# Mutating a helical minibinder against the DNA polymerase III chi subunit

The starting design is a 63-residue minibinder whose two helices lie across a surface loop of the DNA polymerase III chi subunit from Burkholderiaceae.

Target sequence: MTRIDFHTHVGIDAQRLNYACRLARKVYAAGETLCVIADDDLLRAFDAQLWTFSALDFIPHCRAEDAHATATPIILGAHGVDASAQQILLNLGTEIPPDFVRFTRLLEVVGAEEAQLHAARARYRFYRDRGYPIHMYQYSA

Starting design: GELEEMEAEIRKSAKEARRLWKLVRKNPDPGSKVFKKYMKNTKDFREAKAEYERAKAAAEAAQ

Co-folded model of the target and the binder:
């Protein structure tokens, strides 16, 4: 059964993306595989930041539609992408990922803005009401 | 300091690994020289990074 990890109050804009980059780094360092989902604008910003957030890191990644995606440990895509090779899902969006049950872990990365927190409470109730194991991590800088 | 020297080497190795990865993405051939270089460079980077992280943690614990 998918484990849901909520990371809340992780900042806004670039701060939230930086937090997600650090999670992706941790997944990669553990030898695990990750799919990151977001809308296209946010996904482009995350892609750019993942290349640049740390000069001391190398985190190989590509878009889900790239030819190399099935051999790549971290892929970035929209909802419904083929992520069968990935173990962990990271959600930067506000909707429930329709295929989240296929993953061992779902990482919900929720910014500090009230609109994001409000949308996340609805997703929390959805997972809770269905009996998924939920772990909460409220970010403090 | 010693940690700063390790950081400089890791920064260089990470930059090279990113360069090689971009080449591998463009022409994905596991038998190619560039792919083999990418694999070796990435292995060396991961080992150096792990050593650095251990040294950094030890230094912070000793404070």
């Amino acid at each position: 059964m998918t484990r849901i990890d909520f990371h809340t109050h992780v900042g806004i804009d670039a701060q939230r993306l930086n937090y997600a980059c650090r999670l992706a780094r941790k997944v990669y360092a553990a030898g695990e595989t990750l799919c990151v989902i977001a809308d296209d604008d946010l996904l482009r910003a995350f892609d750019a930041q993942l290349w640049t957030f740390s000069a001391l890191d190398f985190i190989p990644h590509c878009r889900a539609e790239d030819a190399h995606a099935t051999a790549t440990p971290i892929i970035l895509g929209a909802h419904g992408v083929d992520a069968s090779a990935q173990q962990i899902l990271l959600n930067l969006g506000t909707e429930i990922p329709p295929d989240f049950v296929r993953f061992t872990r779902l990482l919900e990365v929720v910014g500090a803005e009230e609109a994001q927190l409000h949308a996340a409470r609805a997703r929390y109730r959805f997972y809770r009401d269905r009996g998924y194991p939920i772990h909460m991590y409220q970010y403090s800088a | 300091g010693e940690l700063e020297e390790m950081e400089a080497e890791i920064r260089k190795s990470a930059k090279e690994a990113r360069r090689l990865w971009k080449l591998v993405r463009k022409n994905p051939d596991p038998g190619s020289k560039v792919f083999k270089k990418y694999m070796k460079n990435t292995k060396d980077f991961r080992e150096a990074k792990a050593e650095y992280e251990r040294a950094k943690a030890a230094a912070e614990a000793a404070q």

Both helices gather around the target loop's Leu56, Asp57 and Phe58, while helix 1 also reaches the target's Trp51, Asp66 and His68. All structures and binding effects described here are computed, and none is measured.

## Arg18Lys

Arg18, on binder helix 1, rests against target Trp51 and Phe58 and hydrogen-bonds to the Asp57 backbone. What does lysine do here?

Prediction: The rank is essentially unchanged, and the starting design remains the current lead. Lysine keeps both aromatic contacts and bonds to the backbones of target Trp51, Ser54 and Asp57, so either long, positive side chain seems suitable.

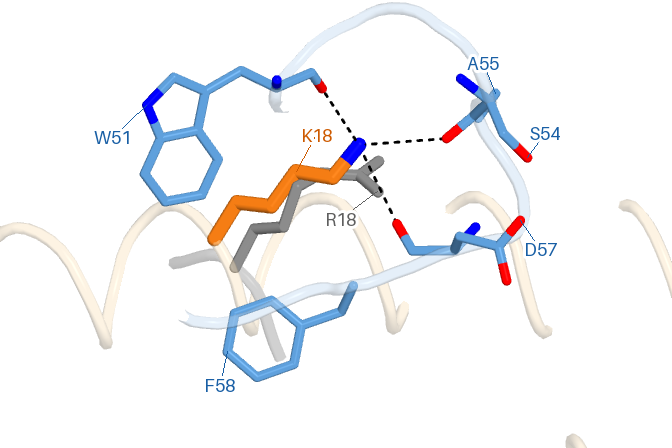
Arg18Lys, with the old side chain gray, the new one orange, and target Trp51, Ser54, Ala55, Asp57 and Phe58 blue. Dashes in these pictures mark polar contacts in a single prediction; the text follows the consensus of the predictions, so the two can differ.

## Ile10Thr

Ile10, on binder helix 1, touches target Leu56. How does the smaller, more polar threonine compare?

Prediction: The effect is neutral, and the mutation is not kept. Threonine still meets Leu56, which may suffice, although binder Lys49 loses its hydrogen bond to that residue's backbone.

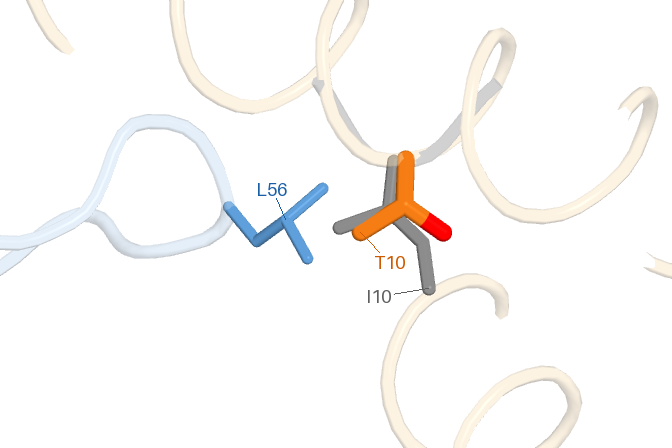
Ile10Thr beside target Leu56.

## Ala17Trp + Arg25Trp

On binder helix 1, Ala17 touches target Phe58, while Arg25 contacts target Cys62 and forms a salt bridge with Asp66. What if both become tryptophan?

Prediction: This design ranks far lower and has no reliable placement on the target. Crowding or the lost charge could be responsible, but neither mutation is tested alone.

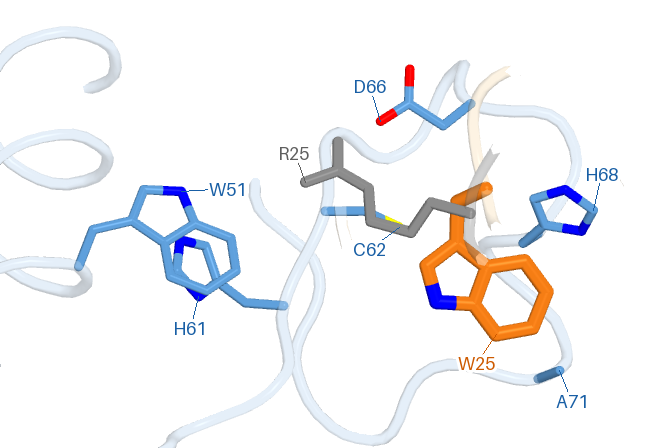
Arg25Trp near target Trp51, Cys62, Asp66 and His68.

## Phe45His

Phe45, on binder helix 2, lies against target Leu56, Asp57 and Phe58. How does histidine fare?

Prediction: The predicted effect is positive, making this the current lead. His45 touches Asp57 and hydrogen-bonds to the Leu56 backbone, which binder Lys49 stops doing. A polar ring probably suits the loop's exposed backbone better than a purely hydrophobic one.

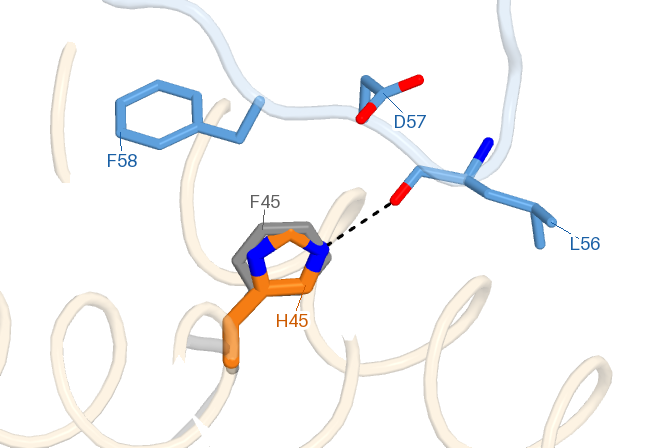
Phe45His beside target Leu56, Asp57 and Phe58.

## Arg46Phe

Arg46, on binder helix 2, leans on Tyr28 in a target helix. What happens with phenylalanine?

Prediction: The design ranks far below the current lead, and no dependable bound structure emerges. A rigid, uncharged ring may be a poor substitute for arginine's flexible, charged chain.

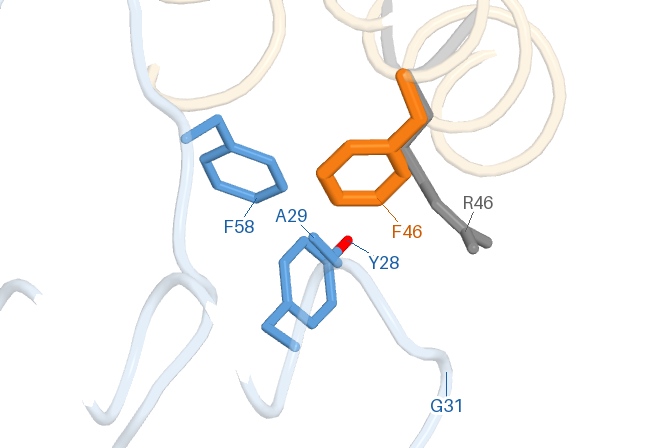
Arg46Phe, overlaid on the earlier design's pose, near target Tyr28, Ala29, Gly31 and Phe58.

## Ala17Gly

The binder's Ala17 offers a methyl group to target Phe58. What follows when glycine removes it?

Prediction: The two designs rank about level, so alanine stays. Glycine only grazes Phe58, suggesting that the methyl contact contributes little.

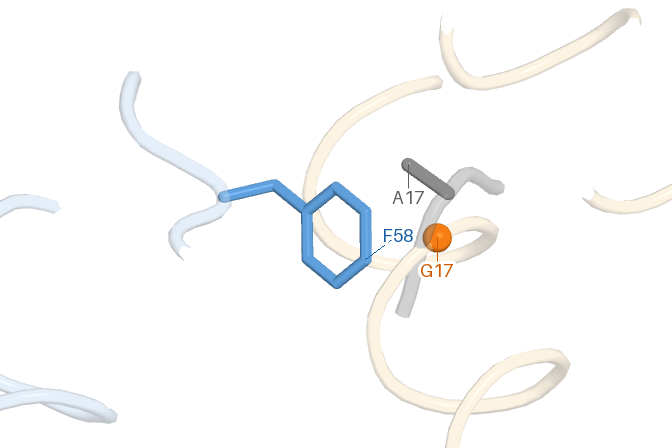
Ala17Gly beside target Phe58.

## Thr42Trp + His45Val

On binder helix 2, Thr42 contacts target Phe58, while His45 bonds to the Leu56 backbone and touches Asp57. What do tryptophan and valine do in their places?

Prediction: The effect is strongly negative, and the binding arrangement becomes uncertain. Valine's side chain cannot hydrogen-bond and tryptophan may crowd Phe58, though their contributions cannot be separated.

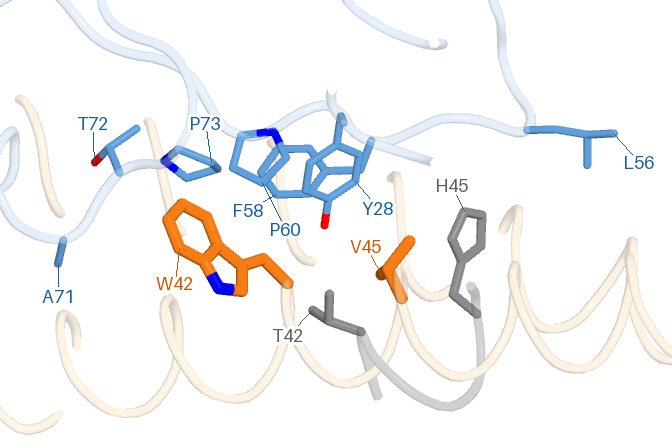
Thr42Trp + His45Val among target Tyr28, Leu56, Phe58 and Pro60.

## Lys26Ser

Lys26, late in binder helix 1, only brushes target His68. Does serine change the ranking?

Prediction: Hardly at all, and the current lead stands. Serine makes no consistent target contact, as might be expected at the edge of the interface.

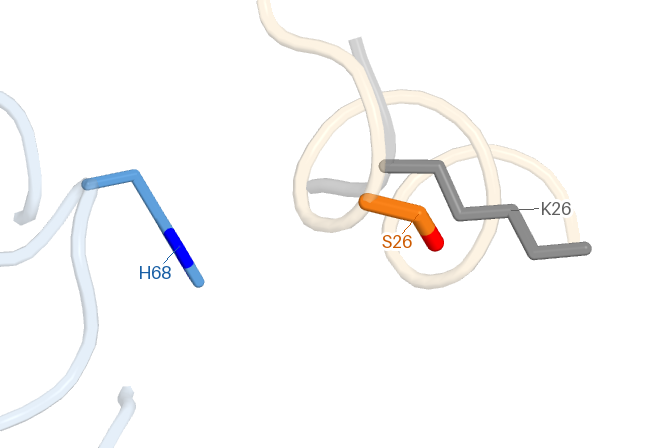
Lys26Ser near target His68.

## Lys49Tyr

Lys49, on binder helix 2, forms a salt bridge with target Asp57. What is the effect of tyrosine?

Prediction: It ranks much lower, without a trustworthy model of the complex. Tyrosine cannot supply the positive charge that pairs with Asp57, a likely cause.

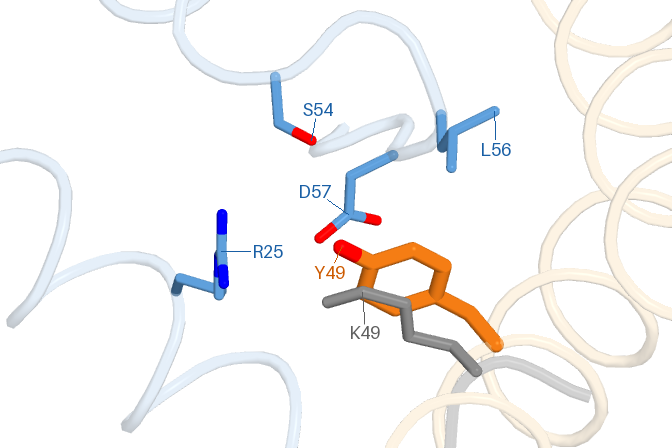
Lys49Tyr near target Arg25, Ser54, Leu56 and Asp57.

## Arg46Tyr

Binder Arg46 sits against target Tyr28. How does tyrosine, a ring with a hydroxyl group, perform there?

Prediction: The predicted effect is large and negative, and the binder's position is unresolved. The hydroxyl apparently does not make up for arginine's charge or flexibility.

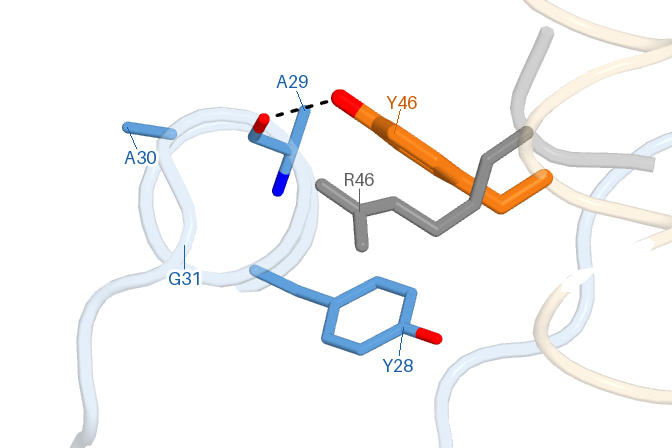
Arg46Tyr beside target Tyr28, Ala29, Ala30 and Gly31.

## Arg46Trp

What if the binder meets target Tyr28 with tryptophan's broad ring system instead of Arg46?

Prediction: This design ranks far lower. Trp46 contacts target Arg25 and Tyr28, while the binder's own Arg25 loses its salt bridge to target Asp66. Accommodating the ring may disturb the fit elsewhere.

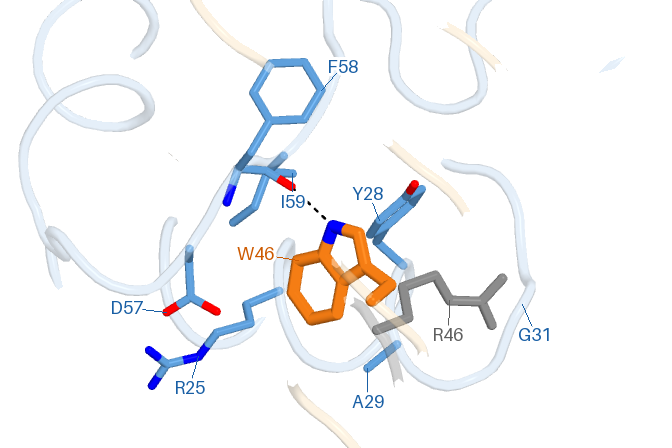
Arg46Trp among target Arg25, Tyr28, Ala29 and Asp57.

## Lys49Ile

Binder Lys49 pairs with target Asp57. How does branched, hydrophobic isoleucine compare?

Prediction: The effect is sharply negative, with no convincing bound arrangement. As with tyrosine, losing the salt bridge is a plausible explanation.

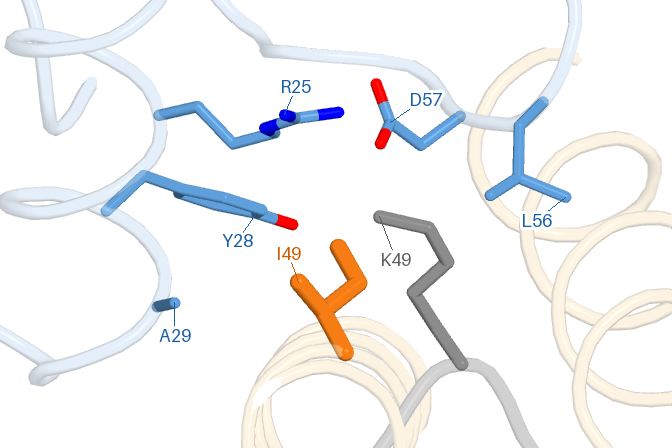
Lys49Ile near target Arg25, Tyr28, Leu56 and Asp57.

## Trp21His

In the current lead, Trp21 on helix 1 touches target Trp51, Phe58, Pro60 and Thr72. What does the smaller histidine do?

Prediction: The design ranks far higher and becomes the current lead. His21 retains the Trp51 and Phe58 contacts, and both touches and hydrogen-bonds to target His68. Binder Val24, Pro28 and Phe35 gain contacts with target His68, Ala67 and Ala71, respectively. The compact, polar ring seems to let this end of the binder settle closer.

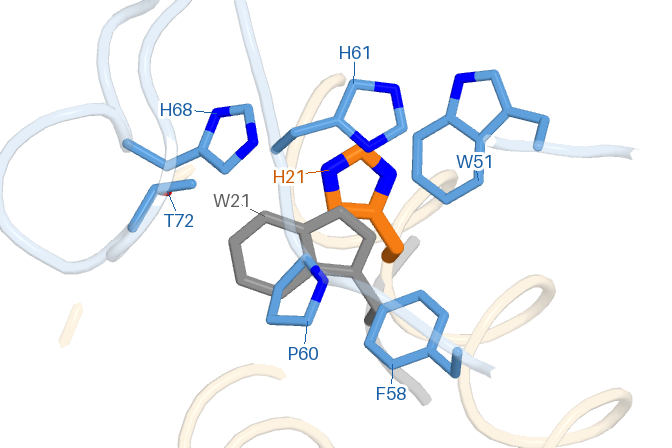
Trp21His among target Trp51, Phe58, Pro60, His61, His68 and Thr72.

## Arg25Ala + Tyr38Phe

Binder Arg25 now rests on target His68, and Tyr38 on helix 2 meets target Phe58. What comes of trimming them to alanine and phenylalanine?

Prediction: Together they rank much lower. Phe38 still meets Phe58, but Ala25 scarcely reaches His68, and binder His21 and Val24 no longer nestle against it. Loosening around His68 may explain the drop, though the lost hydroxyl could also matter.

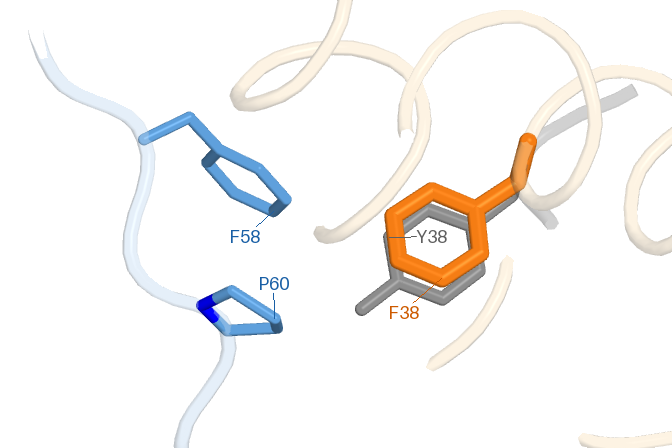
Tyr38Phe beside target Phe58 and Pro60.

## Ala17Ser + Lys49Ala

Binder Ala17 touches target Phe58, while Lys49 pairs with target Asp57 near the target's positively charged Arg25. How do serine and alanine fare?

Prediction: The pair has a strongly negative effect. Ser17 keeps the Phe58 contact, but Ala49 has no lasting partner. The missing salt bridge fits the other results at position 49, although serine's role is not isolated.

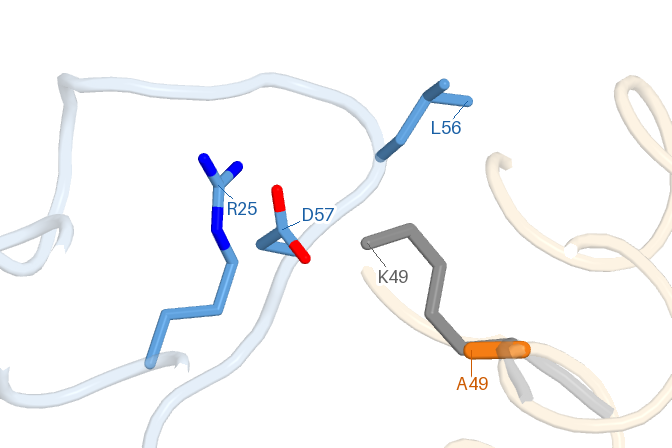
Lys49Ala near target Arg25, Leu56 and Asp57.

## Ala14Tyr

Ala14, on binder helix 1, lightly skims the target loop from Ala55 to Phe58. What happens when tyrosine occupies that space?

Prediction: The rank is far lower. Tyr14 contacts target Leu56, Asp57 and Phe58, but binder Glu7 leaves Leu56, and Arg18 loses its bonds to the target's Ser54 and Ala55 backbones. The ring probably wedges the helix away from the loop.

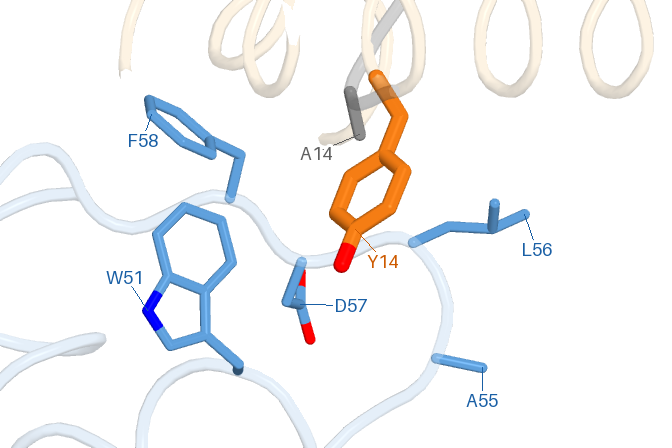
Ala14Tyr against target Trp51, Ala55, Leu56, Asp57 and Phe58.

## Arg25Lys + Arg46Lys

Binder Arg25 touches target His68, while Arg46 leans on target Tyr28 and bonds to the Tyr28 and Ala29 backbones. What if both become lysine?

Prediction: The effect is positive, and this design takes over as the current lead. Lys25 stays on His68. Lys46 keeps the Tyr28 backbone bond and lies against Tyr28 and Ala29. Slimmer side chains with the same charge may fit more easily, but neither mutation can be credited alone.

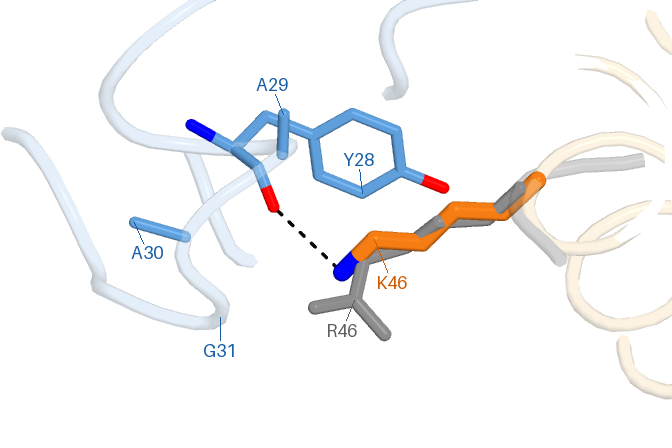
Arg46Lys beside target Tyr28, Ala29, Ala30 and Gly31.

## Lys46Phe

Binder Lys46 contacts target Tyr28 and Ala29 and bonds to the Tyr28 backbone. How does phenylalanine do in this setting?

Prediction: It ranks far lower. Phe46 touches both residues but lacks the hydrogen bond, and binder His45 loses contact with target Asp57. Nonpolar contact alone appears insufficient here.

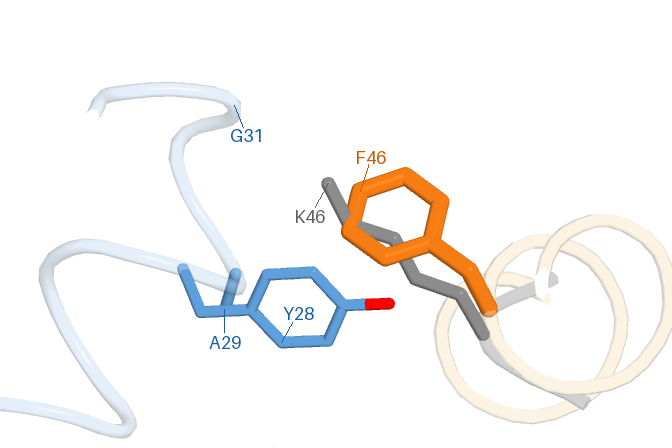
Lys46Phe beside target Tyr28, Ala29 and Gly31.

## What does this target want from a binder?

The best design overall carries Trp21His + Arg25Lys + Phe45His + Arg46Lys. It ranks far higher than the start, and its interface is modelled with confidence.

Final design: GELEEMEAEIRKSAKEARRLHKLVKKNPDPGSKVFKKYMKNTKDHKEAKAEYERAKAAAEAAQ

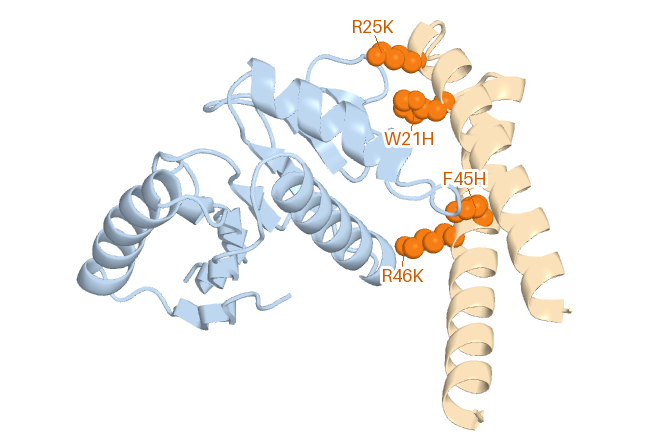
The final complex, with the target pale blue, the binder pale orange and side chains that differ from the start as orange spheres.

The predictions favor covering target Leu56 with binder positions 7, 10 and 11, and target Phe58 with positions 17, 38 and 42. Around that hydrophobic center, they favor hydrogen bonds: arginine or lysine at 18 for the loop backbone, histidine at 21 for target His68, and histidine at 45 for the Leu56 backbone.

They also favor long, positive side chains at 25 against target His68, at 46 for the Tyr28 backbone, and at 49 to pair with Asp57. Position 26 tolerates serine, and 17 tolerates glycine. The predictions argue against bulk at 14, aromatic rings at 46 and uncharged residues at 49. Tryptophan at 17, 25 or 42 and alanine at 25 also look unfavorable, although that evidence comes only from paired mutations.